# Reviewing edits to a minibinder for Low temperature requirement C protein

The binder covered a mostly helical surface of Low temperature requirement C protein from Bacillota. Leucines, isoleucines and valines formed the middle of this surface, bordered by aromatic and charged side chains and stretches of loop.

Target sequence: MTERQMNEVEKKARDWLVERGVTIDDIAELVYFLQVKYHPDLQLEVCKDNVDKVLRKREVQNAIITGIQLDVLAEKKLLEDPLQGIIDRDEGLYG

Starting binder, 90 residues: MKKRKLTKKEKKEIIKEIAEDLEEGAEDFIKNPEKFSSEEIIGLAISLRLSVHRKISKKFGPELGFGPFTHAEIALIAFEAVKELEKKLQ

Folding the sequences together gives this model.
């Protein structure tokens, strides 16, 4: 039995996360850390499954691709102002 | 490939800065995570991990922030920033 077919946008989002140093395991471990206090029977493998399911959503994939592309272009100084300047001064969380 | 580790001082600085970013943008997620859906918490976790890498890359160069040597260290920085904010919020 073959695994499900992954569309191009999902594959790109997942590949770009890994290229930026972020794995599903990393995300799941942090999710586990945030939730286990309130859900003491929570298992890390459930968190991994949930992360995988969320990464299948197009809205999530689009946000990841957009955020990473902006970060990469900003690092290379390839964005036009005012966006380049906004990201260079960014002190907050975004994604 | 440029291969150096963050010093203890550099880590502390990044942890503090990320905790400040979390306080500004994600305080309620940290204080009351049970109020949020699994998708919202996962979104925060993704954003947090990307922002740690971004901040390290901006301050110390892209190879340091995204190289395989520092991966586990960067993951711990994310946890420590959350702990730092939790301690502040009591």
């Amino acid at each position: 039995m073959t695994e499900r077919q992954m569309n191009e946008v999902e594959k790109k989002a997942r590949d770009w996360l890994v290229e930026r140093g972020v794995t599903i395991d990393d995300i799941a471990e942090l999710v586990y850390f945030l939730q286990v206090k309130y859900h003491p029977d929570l298992q890390l493998e459930v968190c991994k499954d949930n992360v995988d399911k969320v990464l299948r959503k197009r809205e999530v994939q689009n946000a990841i691709i957009t955020g990473i592309q902006l970060d990469v272009l900003a690092e290379k100084k390839l964005l036009e102002d005012p966006l380049q300047g906004i990201i260079d001064r960014d002190e907050g969380l975004y994604g | 490939m440029k291969k150096r580790k963050l010093t203890k001082k550099e880590k502390k600085e990044i942890i503090k800065e990320i905790a400040e970013d979390l306080e500004e943008g994600a305080e309620d997620f940290i204080k009351n995570p049970e109020k949020f859906s699994s998708e919202e918490i996962i979104g925060l976790a993704i954003s947090l991990r990307l922002s740690v890498h971004r901040k390290i890359s901006k301050k110390f160069g892209p190879e340091l922030g995204f190289g395989p040597f520092t991966h586990a260290e960067i993951a711990l920085i994310a946890f420590e920033a959350v702990k730092e904010l939790e301690k502040k919020l009591q």

The binder's helix 3 lay across the target's nonpolar patch, which included Val22, Ile27, Leu30, Val31 and Val54. Binder helix 5 ran past target Asp26 and Phe33, while helix 1 reached the loop at the target's C terminus.

All structures, gains, losses and neutral results here were computed, not measured. Each step edited the best design so far, called the parent, and was compared with it. Edits always refer to binder residues.

## Step 1: I46L + L48M

In binder helix 3, Ile46 rested against target Ile27 and Ile64, and Leu48 against target Leu30. The predicted effect on binding was strongly unfavorable, and the starting design remained the parent.

The variant could not be placed reliably on the target, so no contacts explained the loss. Both edits preserved nonpolar character, suggesting that side-chain shape mattered at one or both positions.

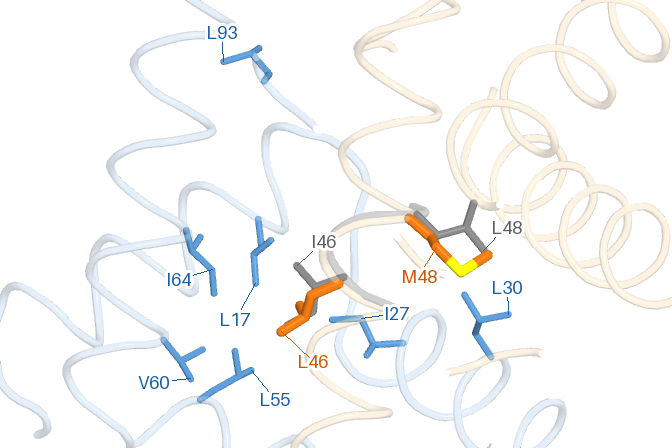
I46L + L48M near target Ile27, Leu30 and Ile64, with old side chains in gray, new ones in orange and target residues in blue. Each close-up shows one of several predicted models, with close polar atoms joined by dashes; the description keeps to bonds found in a majority of the models.

## Step 2: L22Y + I42N

Binder Leu22, in helix 1, touched target Leu93, while Ile42 in helix 3 sat among target Val31, Asn50, Val51 and Val54. Compared with the parent, the variant lost predicted affinity and was dropped.

Tyr22 made no lasting contact, and Asn42 kept only target Val51 and Val54. A polar amide probably suited this valine-lined site poorly, although either edit could have contributed.

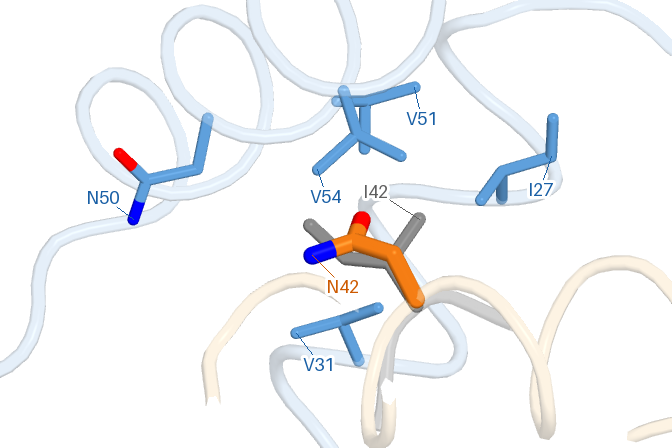
I42N beside target Val31, Asn50, Val51 and Val54.

## Step 3: D21E + E39M

Binder Asp21, in helix 1, touched target Gly92. Glu39 in helix 3 met target Val54 and formed a salt bridge with target Lys57, close to the target's like-charged Glu59. The prediction was reduced binding, and the parent stayed.

Glu21 had no stable partner, and Met39 lay against target Lys57 and Glu59. Losing the salt bridge may have cost more than relieving the repulsion gained.

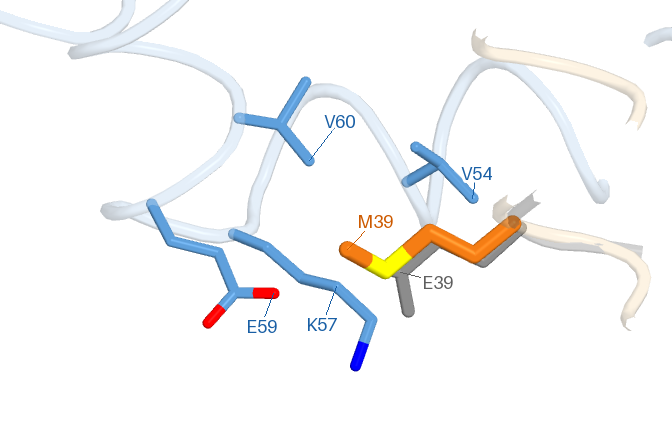
E39M with target Val54, Lys57 and Glu59.

## Step 4: G25N + L44F

Binder Gly25, in helix 1, had no consistent target contact, and Leu44 in helix 3 only grazed target Leu34 and Leu93. The computed effect was favorable for binding, and this variant became the parent.

Asn25 reached target Tyr94, as did binder Leu22 and Ala26, while Phe44 settled against target Leu34 and Tyr94. The larger side chains plausibly filled a loosely packed region, though their contributions could not be separated.

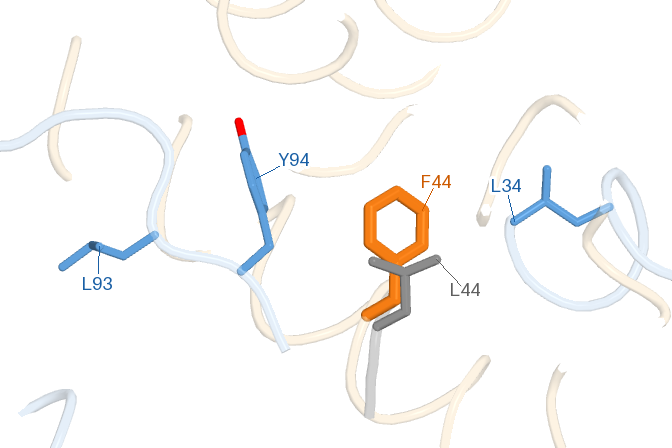
L44F with target Leu34, Leu93 and Tyr94.

## Step 5: L50F + S57E

In binder helix 3, Leu50 nestled among target Leu17, Arg20, Val22 and Ile68, and Ser57 hydrogen-bonded to target Glu75. Relative to the parent, modelled affinity fell, and neither edit was kept.

Phe50 retained the nonpolar partners but lost target Arg20. Glu57 put a negative charge beside target Glu75. Trading a hydrogen bond for repulsion was a likely cost, and the bulkier ring may have added another.

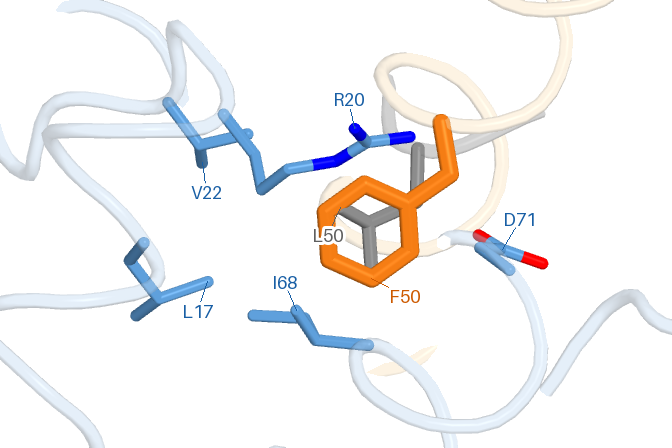
L50F among target Leu17, Arg20, Val22 and Ile68.

## Step 6: E34T + F66Y

Glu34, in a binder loop, leaned on target Tyr38, and Phe66 in helix 4 touched target Arg20 and Val72. The pair was predicted to do essentially nothing to binding, so the parent stood.

Thr34 still met target Tyr38. Tyr66 lost regular contact, while binder Pro68 picked up target Val18. The contacts at position 66 thus appeared dispensable or easily replaced.

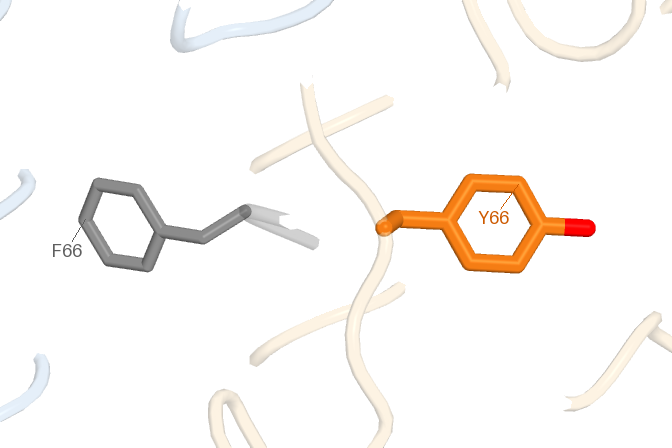
F66Y, with the old binder superimposed on the new pose and no target residue near enough to draw.

## Step 7: E34D + L50G

These edits shortened binder Glu34, next to target Tyr38, and removed the Leu50 side chain from among target Leu17, Arg20, Val22 and Ile68. The expected effect on binding was unfavorable, and both were discarded.

Asp34 hydrogen-bonded to target His39, but Gly50 held none of leucine's contacts. Glycine was the likelier cause, since it would vacate a nonpolar site and tends to destabilize helices.

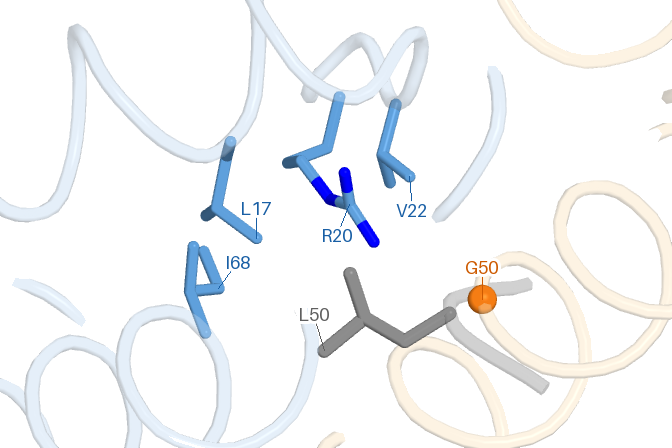
L50G with target Leu17, Arg20, Val22 and Ile68.

## Step 8: N25Q + I42L

Binder Asn25 lay against target Tyr94, and Ile42 against target Val31, Asn50, Val51 and Val54. The variant showed a large loss of predicted affinity against the parent, which was retained.

Gln25 shifted to target Gly92 and the backbone of Leu93, and binder Leu22 and Ala26 lost target Tyr94. Leu42 exchanged target Val31 and Asn50 for Ile27. These conservative edits apparently disturbed the fit in separate regions, and either could have dominated.

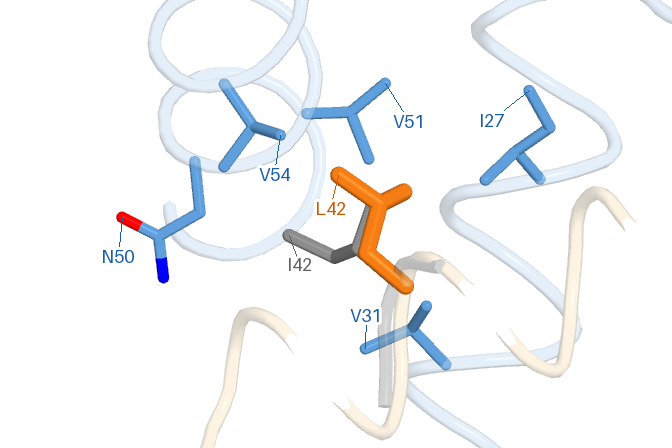
I42L among target Ile27, Val31, Asn50, Val51 and Val54.

## Step 9: D21E + E86D

Binder Asp21 now sat against the target's like-charged Glu91. Glu86, in helix 5, touched target Phe33 and formed a salt bridge with target Lys37. The prediction left binding about the same, and the edits were not adopted.

Glu21 only brushed target Glu91. Asp86 kept the salt bridge but left target Phe33, which binder Lys83 now met, perhaps in compensation. Binder Asn25 also lost target Tyr94, suggesting that this contact was not essential.

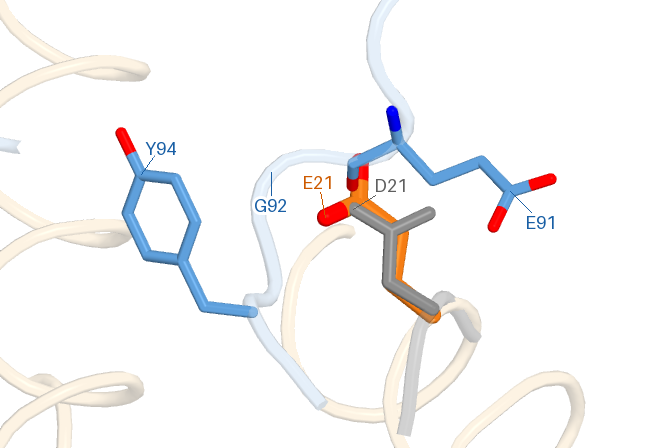
D21E near target Glu91, Gly92 and Tyr94.

## Step 10: G65A + V82I

Binder Gly65, in helix 4, had no regular target partner, and Val82 in helix 5 touched target Phe33. The modelled effect was favorable for binding, and both edits passed into the new parent.

Ala65 remained out of contact, and Ile82 stayed on target Phe33. Elsewhere, binder Leu48 regained target Leu30, and binder Arg49 recovered its salt bridge to target Asp26. Contacts at the edited positions did not explain the gain. Alanine may have steadied its helix, or isoleucine may have covered the aromatic ring better.

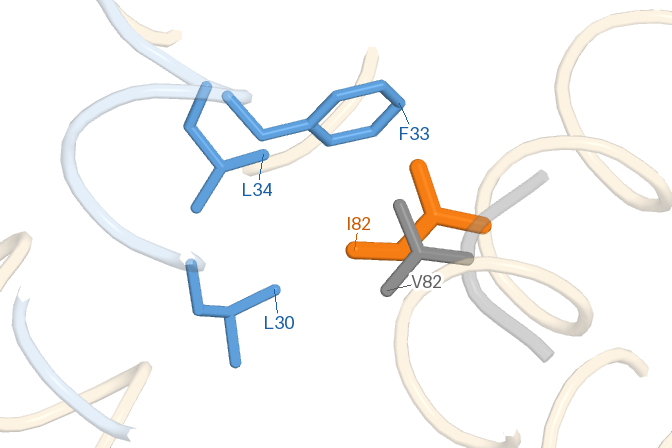
V82I beside target Leu30, Phe33 and Leu34.

## Step 11: D21E + F44M

In this parent, binder Asp21 skimmed target Glu91 and Tyr94, and Phe44 rested on target Leu34. By comparison, the edited binder had lower computed affinity and was set aside.

Glu21 approached the target's like-charged Asp90, and Met44 scarcely reached target Leu34. Because D21E had been part of a neutral pair, loss of the ring seemed the likelier cause, though repulsion could have contributed.

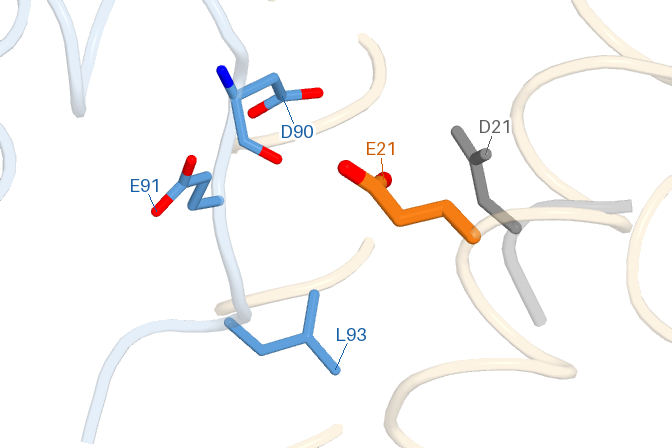
D21E near target Asp90, Glu91 and Leu93.

## Step 12: E34L + A75S

Binder Glu34 touched target Tyr38, while Ala75 in helix 5 made marginal contact with target Asp26. The predicted effect on binding was roughly neutral, and the parent was unchanged.

Leu34 met target Tyr38 and His39, and Ser75 remained at the fringe of target Asp26 without a hydrogen bond. Extra nonpolar contact from the loop seemed to offer little.

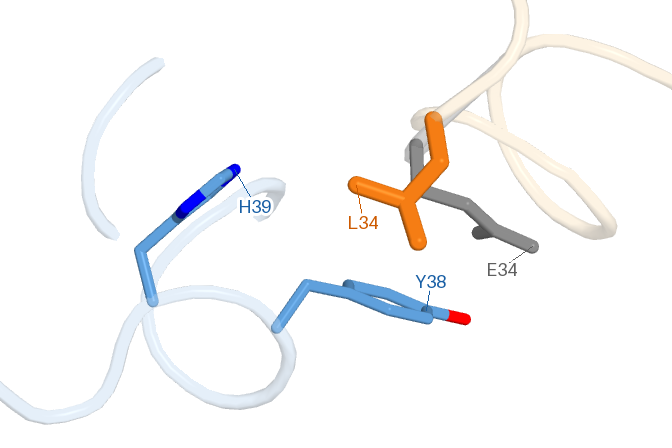
E34L with target Tyr38 and His39.

## Step 13: L50K + F66Y

Binder Leu50 still occupied the site formed by target Leu17, Arg20, Val22 and Ile68, and Phe66 touched target Arg20. Against the parent, the variant showed a loss of expected affinity and was not carried forward.

Lys50 kept only target Ile68 and added a salt bridge to target Asp71. Tyr66 hydrogen-bonded to target Arg20 and Glu75. With F66Y tolerated earlier, the likely explanation was that new polar bonds could not replace leucine's nonpolar packing.

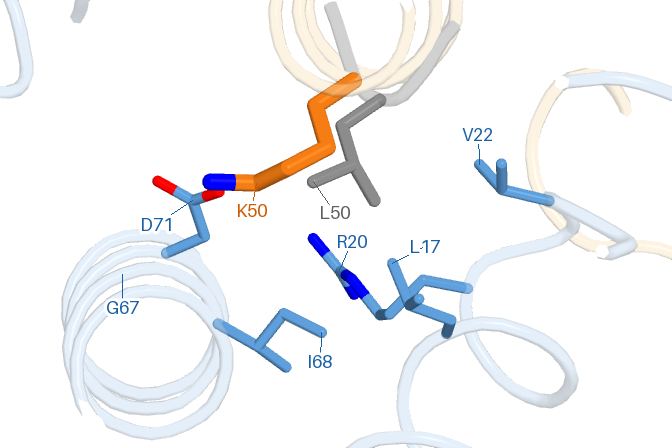
L50K with target Leu17, Val22, Ile68 and Asp71.

## Step 14: R49L + F79L

Binder Arg49, in helix 3, touched target Val22, formed a salt bridge with target Asp26 and hydrogen-bonded to the backbone of target Gly21. Phe79 in helix 5 covered target Glu29, Leu30 and Phe33. The prediction was enhanced binding, and the variant became the parent.

Leu49 lay against target Val22, Asp26, Ile27 and Leu30, while Leu79 kept target Leu30 and Phe33. Binder Arg54 gained a hydrogen bond to target Tyr94. Leucine at 49 may have extended the nonpolar core while avoiding the cost of partly burying a charge, but neither edit was tested alone.

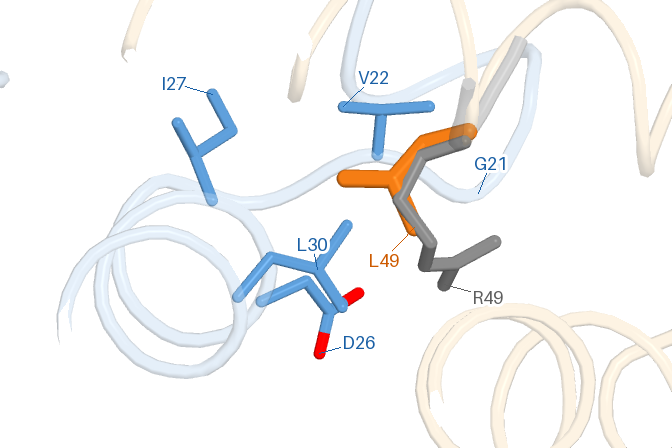
R49L among target Val22, Asp26, Ile27 and Leu30.

## Step 15: I42M + A45W

In binder helix 3, Ile42 contacted target Val31, Asn50, Val51 and Val54, and Ala45 faced target Leu30. The computed effect on binding was strongly unfavorable, and the parent stayed.

No dependable bound arrangement emerged, leaving no contacts to inspect. Tryptophan probably needed more room than the space beside target Leu30 allowed, and methionine may have fitted less well than isoleucine.

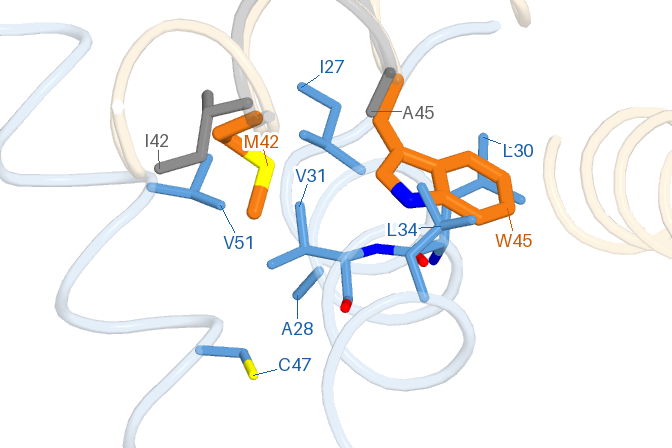
I42M + A45W superimposed on the parent's pose, near target Leu30, Val31 and Val51.

## Step 16: F29L + E34Y

Binder Phe29, in helix 2, lightly touched target Leu34, and Glu34 lay against target Tyr38. Compared with the parent, predicted affinity was essentially unchanged, and the edits were left behind.

Leu29 was similarly peripheral, and Tyr34 kept target Tyr38. Both positions probably lay too near the edge for these changes to matter.

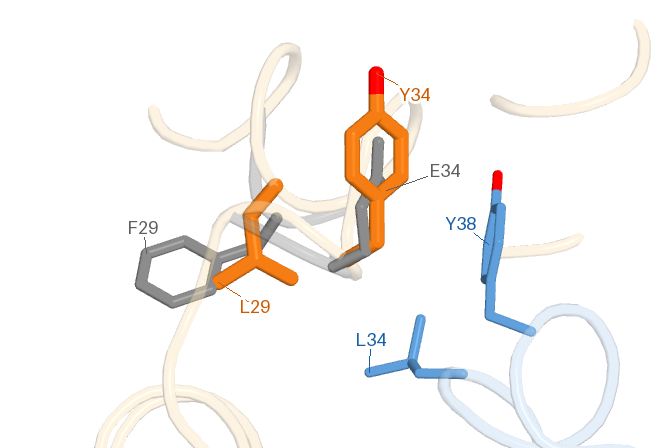
F29L + E34Y with target Leu34 and Tyr38.

## Step 17: A45G + F66K

Binder Ala45 touched target Leu30, and Phe66 lay against target Glu19 and Arg20. These edits were predicted to make no clear difference to binding, so the parent was kept.

Gly45 barely reached target Leu30, and Lys66 found no steady partner. New hydrogen bonds from binder His53 to target Arg20 and from binder Ser57 to target Glu75 may have offset the lost packing.

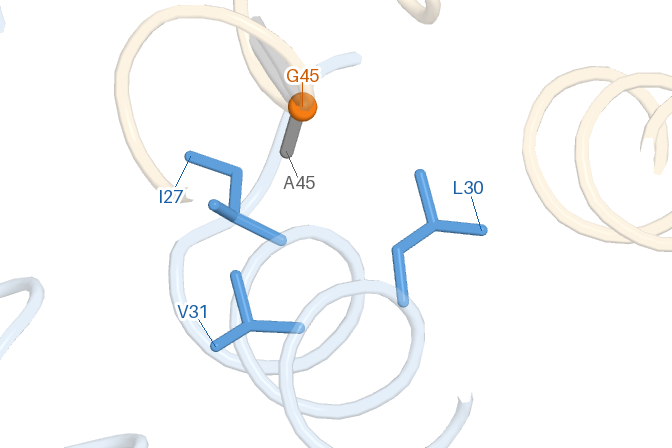
A45G beside target Ile27, Leu30 and Val31.

## The final design: G25N + L44F + R49L + G65A + F79L + V82I

The best design came from step 14 and included the edits from steps 4 and 10. Its predicted binding was far better than that of the starting design, and its interface was modelled with confidence.

Final binder: MKKRKLTKKEKKEIIKEIAEDLEENAEDFIKNPEKFSSEEIIGFAISLLLSVHRKISKKFGPELAFGPFTHAEIALIALEAIKELEKKLQ

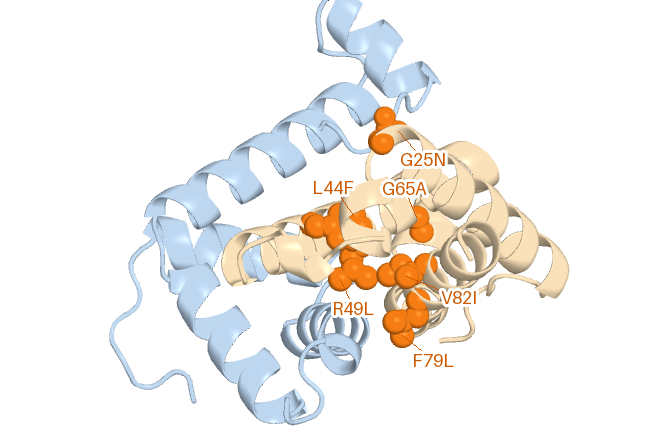
The whole final complex, with the target in pale blue, the binder in pale orange and side chains that differ from the start as orange spheres.

The predictions favored a closely fitted nonpolar face on binder helix 3: isoleucine at 42 against target Val31, Val51 and Val54, isoleucine at 46 against target Ile27 and Ile64, and leucines at 49 and 50 around target Val22. They also favored a small residue at binder position 45, phenylalanine at 44 against target Leu34, and aliphatic side chains at 79 and 82 against target Phe33. Around this core, the best design held salt bridges from binder Glu39, Arg54 and Glu86 to target Lys57, Asp71 and Lys37, respectively. Binder Asn25 and Ala65 arrived in favorable pairs but had no steady contacts in the final model, and positions 34 and 66 accepted varied side chains.

Because edits came in pairs, these single-position preferences remained inferences. Within that limit, the predictions argued against replacing binder Ile42, Ile46, Leu48 or Leu50, even with other nonpolar residues. They also disfavored a bulky side chain at 45, a longer one at 25, loss of the acid at 39, and an acid at 57 facing target Glu75.